Side Chains at the Interface of a Minibinder and a Tetratricopeptide Repeat Protein

The binder covered a mostly helical surface, with a few adjoining loop residues, on a tetratricopeptide repeat protein from Flavobacteriia. Aromatic and aliphatic side chains lay there among glycines, alanines and scattered charges. All structures and binding effects described here were computed, not measured.

Target sequence: MYKILFFFFPIVILSQNNFEKGQILFNQKKYSEANTYFENHLKTNPEDYKAIEYLGDIAGYYKKWDEAIEKYKLLKEKFSTNANYHYKYGGAMGMKAKESSKFKALGMIDEIEESFKTAAKLDPKHTDTRWALLILYLELPGILGGSEKKSQKYADELMTISTIDGIMAKGHIEEYFKRYTTAEKFYIKGVNLTHSKTAYQRLINLYQKMKLPQKVKATQLESEKYNK

Starting minibinder, 80 residues: MSIVDLIKEFLKGEVDSDDDFDDEELFEALLDLLRKFRDENNIDMSDEELIEILYSMLSFPDFFDDLDRAFGFYDDDDDD

This is the structural model for those sequences.
Amino acid sequence: MYKILFFFFPIVILSQNNFEKGQILFNQKKYSEANTYFENHLKTNPEDYKAIEYLGDIAGYYKKWDEAIEKYKLLKEKFSTNANYHYKYGGAMGMKAKESSKFKALGMIDEIEESFKTAAKLDPKHTDTRWALLILYLELPGILGGSEKKSQKYADELMTISTIDGIMAKGHIEEYFKRYTTAEKFYIKGVNLTHSKTAYQRLINLYQKMKLPQKVKATQLESEKYNK
Amino acid sequence: MSIVDLIKEFLKGEVDSDDDFDDEELFEALLDLLRKFRDENNIDMSDEELIEILYSMLSFPDFFDDLDRAFGFYDDDDDD
């Protein structure tokens, strides 16, 4: 008994230490180092799907979309009721499509859409997948199912989940259709609700599109007051 | 099966294969496929109409700039 425990104890300790070191380094954004520890952990724990997810996330950071897709595909198939794995798969597929020719991207669109919709179905409060679907339906041509009506539906869903996300989503739809005065009203509401860097940056970007440099400057100064 | 569905299915097969074909080769192969489908099904469309459908399906130039913002897990926008 003692000799058997001694054999297994060092291996278990080294593998757990590797995973924990990978997590610490990942949280410090030291992704290359974290990747090495997660890979070493998987050598002795090949079915530790949390480590596989970390490798997928790291691959995405380095824009290695084929590797990220491979990891997330395994995860979404193994854990088919996990909404976030479907979302991450759809996101990585979308990022690969961005780097691809339009012909290749067109061949990927149905699977990207289905992945985001599956995440939204599995998690009624999943904000990120609803943002992704909103953007997808704005930018798809009508022949591929693009529709402002579909985008507004997801903006309405975001409003029920998170007021700030709903407001910013409605502003984004208005900006996309160049209804800049209406977009400005939504973004000002978002700025007044949160004073966040993100809300200010959307308003600044809008004023740049409107070619209003005095408003750009004033908005930048206001953002600096709240986000020092 | 519609012409739109045929285009999607052909290009979906290309995603799963090697990237050896360039866009011109894919365009020509797809157009030949669409002509064959049109002729076999007696569809009253010119070559120009087939090409216009294909280009309308490809009209999404800004799709992915906003998508990576929504898919912000990766923190690429940090000025590190």

The binder's first three helices gathered around target Phe103 and Leu106, while its fourth lay against target Met95, Lys98, Trp131 and Glu139. Each trial modified the current lead, the best design up to that point, and replacements were kept only when the trial ranked higher.

Trial 1 made the replacement E14V in binder helix 1, where Glu14 had no consistent contact with the target. The predicted effect was positive, and the variant became the current lead. Val14 only grazed target Phe103 and Lys104, but binder Phe10 now rested on Phe103, while a few contacts elsewhere lapsed. A nonpolar side chain may have helped this helix settle beside the ring.

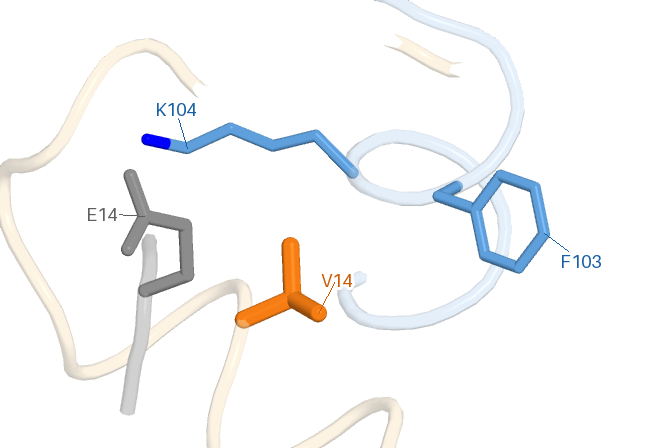
E14V is shown with the old side chain in gray, the new one in orange, and target Phe103 and Lys104 in blue. In every panel, a dashed line is a polar contact in that particular model; the text goes by what most predictions agree on, which may be fewer bonds.

Trial 2 combined F60Y+D66T+F71V+F73Y in and around helix 4. Binder Phe60 had touched target residues including Leu106 and Pro141, Asp66 had sat near the like-charged Glu139, and Phe71 and Phe73 had both covered Gly91. The ranking was essentially unchanged. Binder Thr66 and Tyr73 formed hydrogen bonds to target Glu139 and Tyr72 respectively, Val71 stayed on Gly91, and Tyr60 touched less of the surface. Gains and losses may have cancelled.

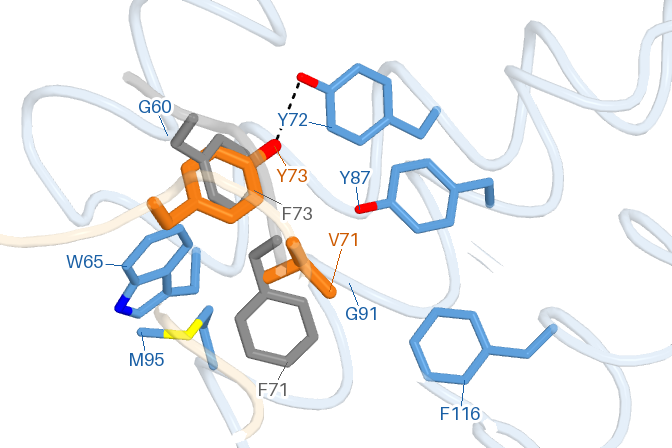
F73Y and F71V are shown with target Trp65, Tyr72, Tyr87 and Met95, the old binder overlaid on the new pose.

Trial 3 introduced D62T in helix 4, where the aspartate only brushed target Glu139. The predicted effect was neutral. Threonine made equally faint contact, suggesting that this position was too peripheral for its charge to matter much.

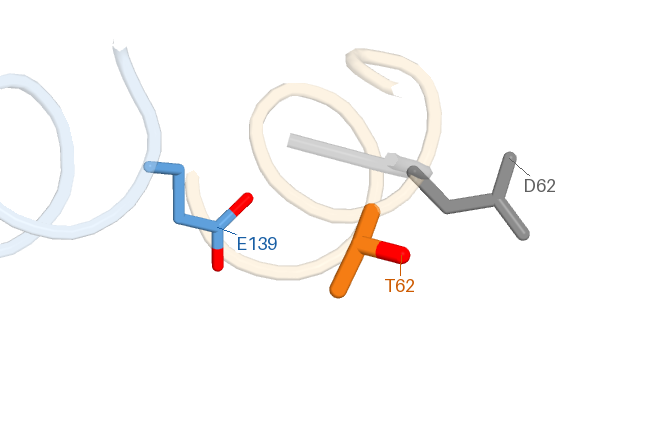
D62T is shown beside target Glu139.

Trial 4 applied M57I+F60V+F64G. Binder Met57 in helix 3 and Phe60 in the following loop had shared target Leu106, while Phe64 in helix 4 had lain across target Gly94, Ala97 and Lys98. This design ranked worse and was dropped. Ile57 stayed in contact, but Val60 reached only Leu106, and Gly64 hardly met Lys98. Removing two rings probably left hydrophobic surface uncovered, and glycine can weaken a helix, although no single replacement could be blamed.

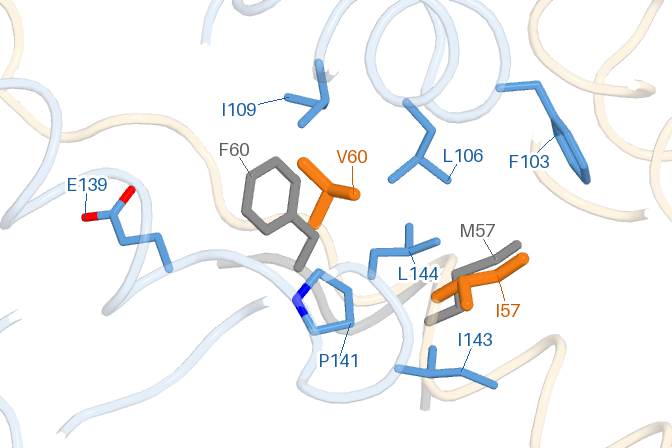
M57I and F60V are shown with target Phe103, Leu106, Pro141, Ile143 and Leu144.

Trial 5 tested S59D+F63L+D80R. The binder's loop residues Ser59 and Asp80 had no lasting partners, while Phe63 in helix 4 had touched target Ile135, Leu136 and Glu139. The combination was computed to be favorable and was carried forward. Leu63 lay against target Ile109, Glu139 and Leu140, and Asp59 remained free. Arg80 formed salt bridges with target Asp128 and Asp165 and leaned on Trp131. A positive charge plausibly suited this acidic patch better than a negative one, though its contribution was not isolated.

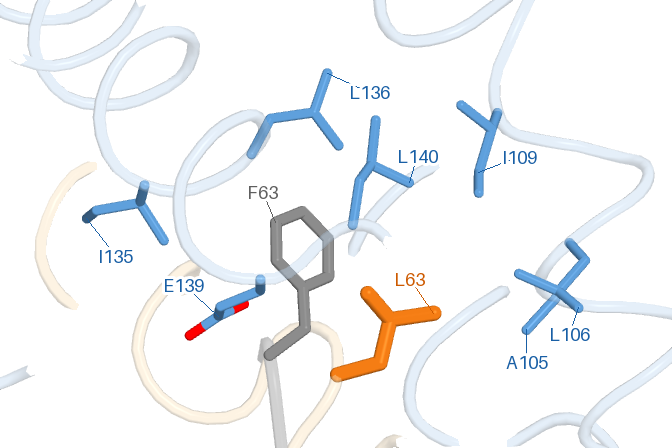
F63L is shown among target Ile109, Ile135, Leu136, Glu139 and Leu140.

Trial 6 made L26H+D62G+A70V+D79L. Binder Leu26 in helix 2 had touched target Phe103, and Asp62 had skimmed Glu139. Binder Ala70 in helix 4 had rested on target Trp131, and Asp79 in the tail had a backbone hydrogen bond to Thr198. The variant ranked higher and became the current lead. His26 and Gly62 kept the old contacts, while Val70 additionally reached target Asp128 and Leu79 nestled against Thr198. Fuller packing may explain the gain, but the credit belonged to the set.

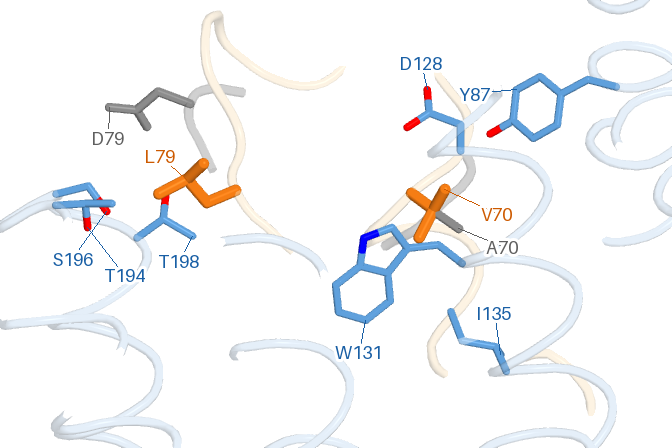
A70V and D79L are shown with target Tyr87, Asp128, Trp131 and Thr198.

Trial 7 placed D77E in the tail, where Asp77 had glancing contact with target Thr198. The ranking hardly moved. Glu77 found no stable partner, so the longer acid apparently added nothing.

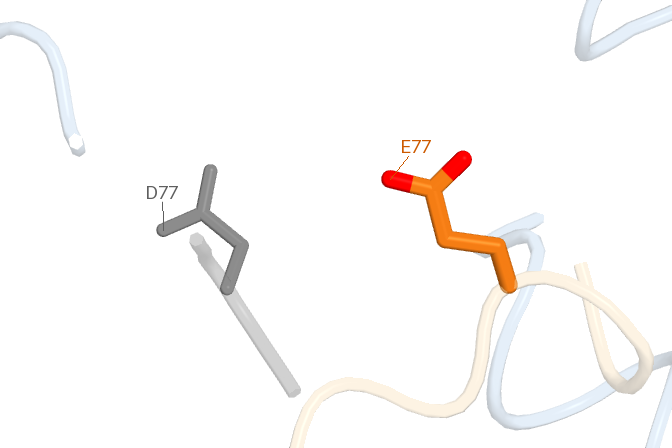
D77E is shown with the old binder overlaid on the new pose and no target residue close enough to draw.

Trial 8 combined F60Y+F71S+L79F+R80Y. Binder Phe60 had touched target Lys102, Leu106 and Pro141, and Phe71 a broad patch around Tyr87 and Met95. Binder Leu79 had met target Thr198, and Arg80 had paired with Asp128. The design ranked about level with the current lead. Tyr60 kept only Pro141, Ser71 touched Met95 and made a backbone hydrogen bond to Tyr87, and both new tail residues disengaged. The contacts did not explain why these losses cost so little.

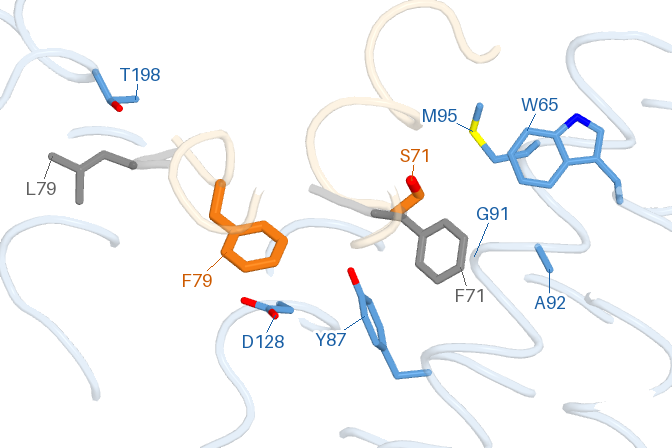
F71S and L79F are shown with target Trp65, Tyr87, Met95 and Thr198.

Trial 9 made D20E at a binder loop position without regular target contact. No appreciable effect was predicted. Glu20 also stayed off the target, as might be expected of a conservative exchange outside the interface.

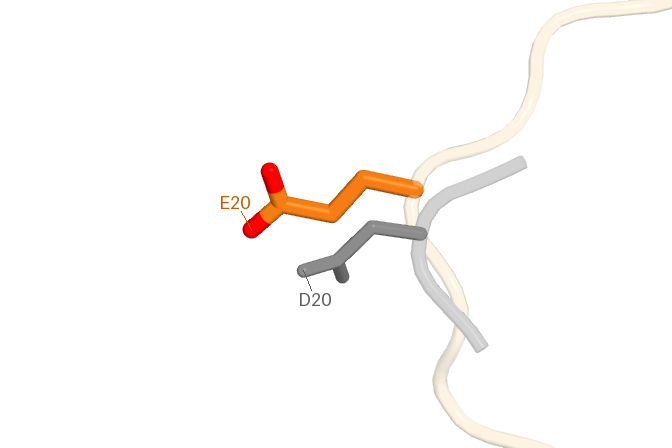
D20E is shown with no target residue near enough to draw.

Trial 10 introduced K12H in helix 1, where lysine lightly touched target Gly107. The outcome was neutral, and the current lead stood. His12 formed a hydrogen bond to target Asp110, perhaps worth little because polar groups at an interface's edge can bond to water instead.

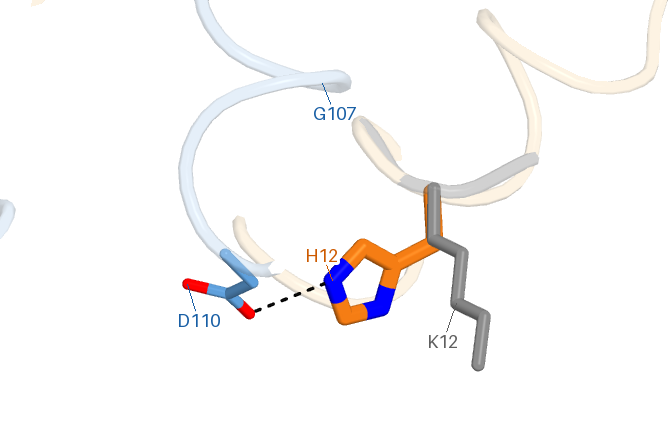
K12H is shown with target Gly107 and Asp110.

Trial 11 tested D68A in helix 4, where the aspartate had lain on target Met95 and formed a salt bridge with Lys98. The replacement was expected to help and was retained. Ala68 fitted against both residues, and binder Leu63 shifted toward target Ile135 and Leu136. Alanine favors helices and suits methionine and the hydrocarbon stem of lysine, which may have outweighed the lost ion pair.

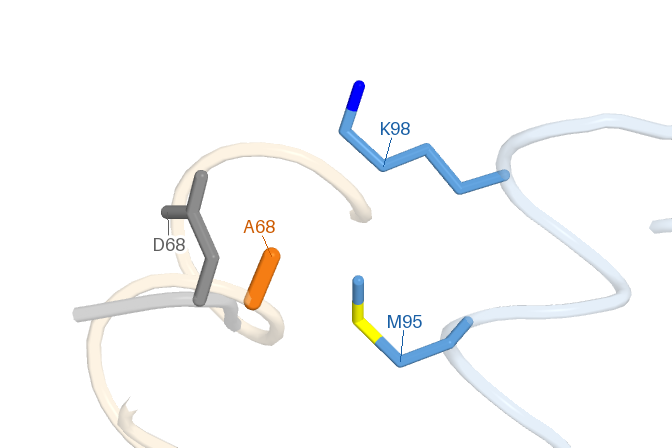
D68A is shown with target Met95 and Lys98.

Trial 12 made D23Y in helix 2. Binder Asp23 had hydrogen-bonded to target Ser101 and to the backbone of Lys102 and Phe103. The predicted effect was negative, so aspartate stayed. Tyr23 touched Phe103 but made none of those bonds, and binder Phe10 and Val14 lost their contact with that ring. A compact carboxylate can accept hydrogen bonds from neighboring backbone amides, an arrangement tyrosine probably could not reproduce.

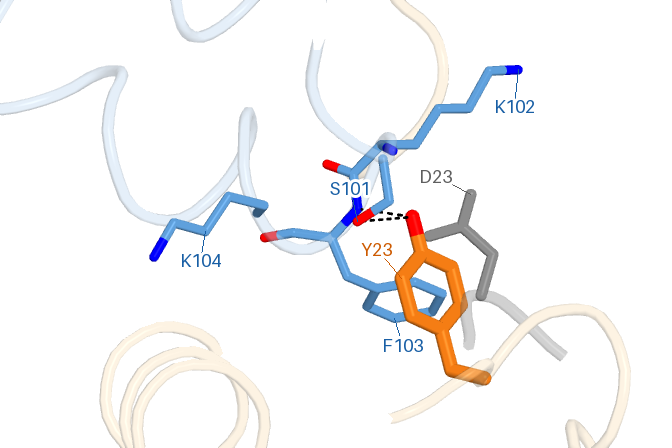
D23Y is shown with target Ser101, Lys102, Phe103 and Lys104.

Trial 13 applied K12H to the current lead, in which Lys12 now lacked any persistent target contact. The two designs ranked about equally. His12 again bonded to target Asp110, supporting the inference that this bond added little.

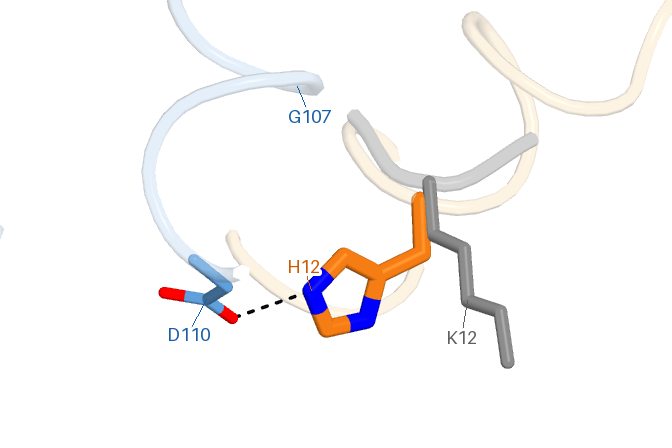
K12H is shown near target Gly107 and Asp110.

Trial 14 introduced M57F in helix 3, where methionine had fitted among target Phe103, Leu106, Ile143 and Leu144. The variant ranked far lower and was discarded. Phe57 kept only the leucines, and binder Phe10 and Val14 came away from Phe103, although some contacts formed elsewhere. The rigid ring probably displaced the surrounding helices at a site that flexible methionine could fill.

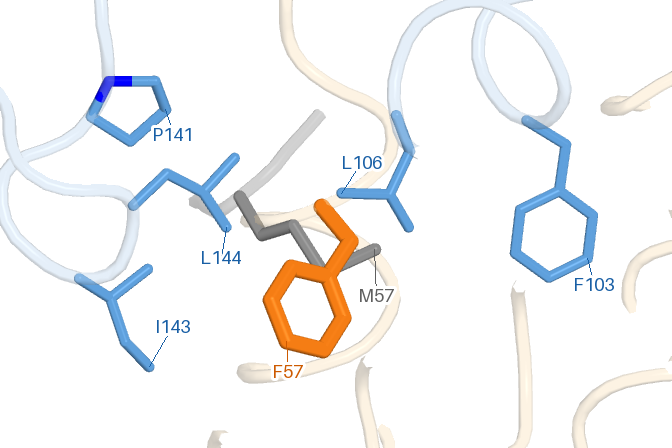
M57F is shown with target Phe103, Leu106, Pro141, Ile143 and Leu144.

Trial 15 combined I7E+F64N+L67P. Binder Ile7 in helix 1 had grazed target Ile143 and Leu144. In helix 4, Phe64 had covered the target patch around Gly94 and Ala97, and Leu67 had touched Ala132 and Ile135. The set was computed to be strongly unfavorable and was not kept. No reliable pose emerged, leaving the new contacts unknown. Polar groups at hydrophobic positions and a proline within a helix were all plausible causes.

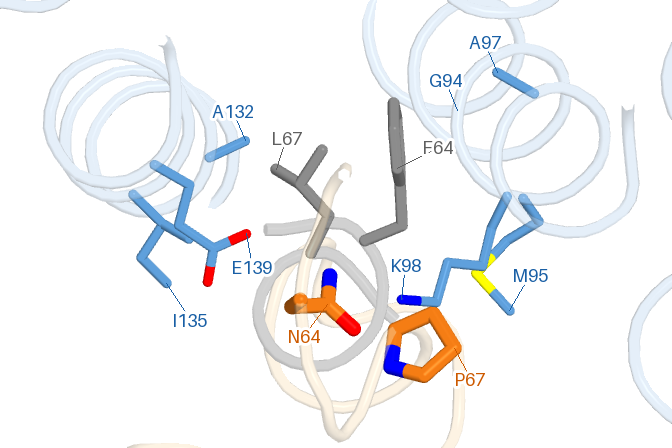
F64N and L67P are shown with target Gly94, Ala97, Lys98, Ala132 and Ile135.

The best design overall came from trial 11 and carried E14V+L26H+S59D+D62G+F63L+D68A+A70V+D79L+D80R. It ranked far better than the start, and its interface was predicted with confidence.

Final sequence: MSIVDLIKEFLKGVVDSDDDFDDEEHFEALLDLLRKFRDENNIDMSDEELIEILYSMLDFPGLFDDLARVFGFYDDDDLR

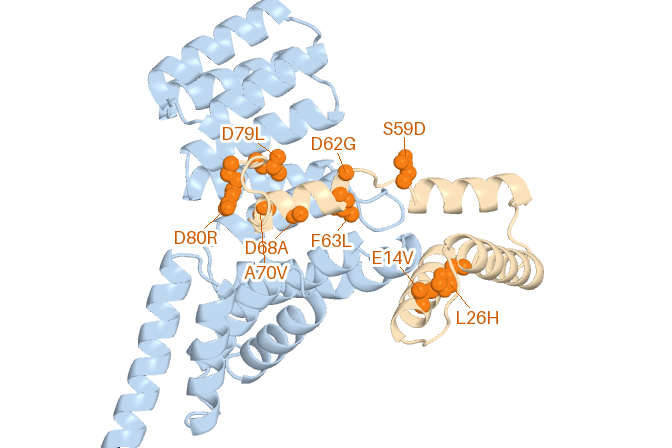
The final complex is shown with the target in pale blue, the binder in pale orange, and side chains that differ from the start as orange spheres.

The predictions favored a binder that surrounded target Phe103 and Leu106 with well-fitted nonpolar side chains, including Phe10, Leu11, Val14, Phe27 and a flexible Met57, while a small acid at binder position 23 bonded to the adjacent target backbone. Along helix 4 they favored alanine at position 68 and, on evidence from combined replacements only, hydrophobic Leu63, Phe64, Leu67 and Val70. Binder Leu79 and Arg80 arrived in favorable sets, but they and Phe71 could be replaced in a combination with no clear cost.

The changes to avoid, by these predictions, were aromatic rings at binder positions 23 and 57 and combinations that stripped large hydrophobic side chains from positions 64 and 67. Exchanging one acid for another in the loops, or adding a hydrogen bond to target Asp110, brought no predicted benefit.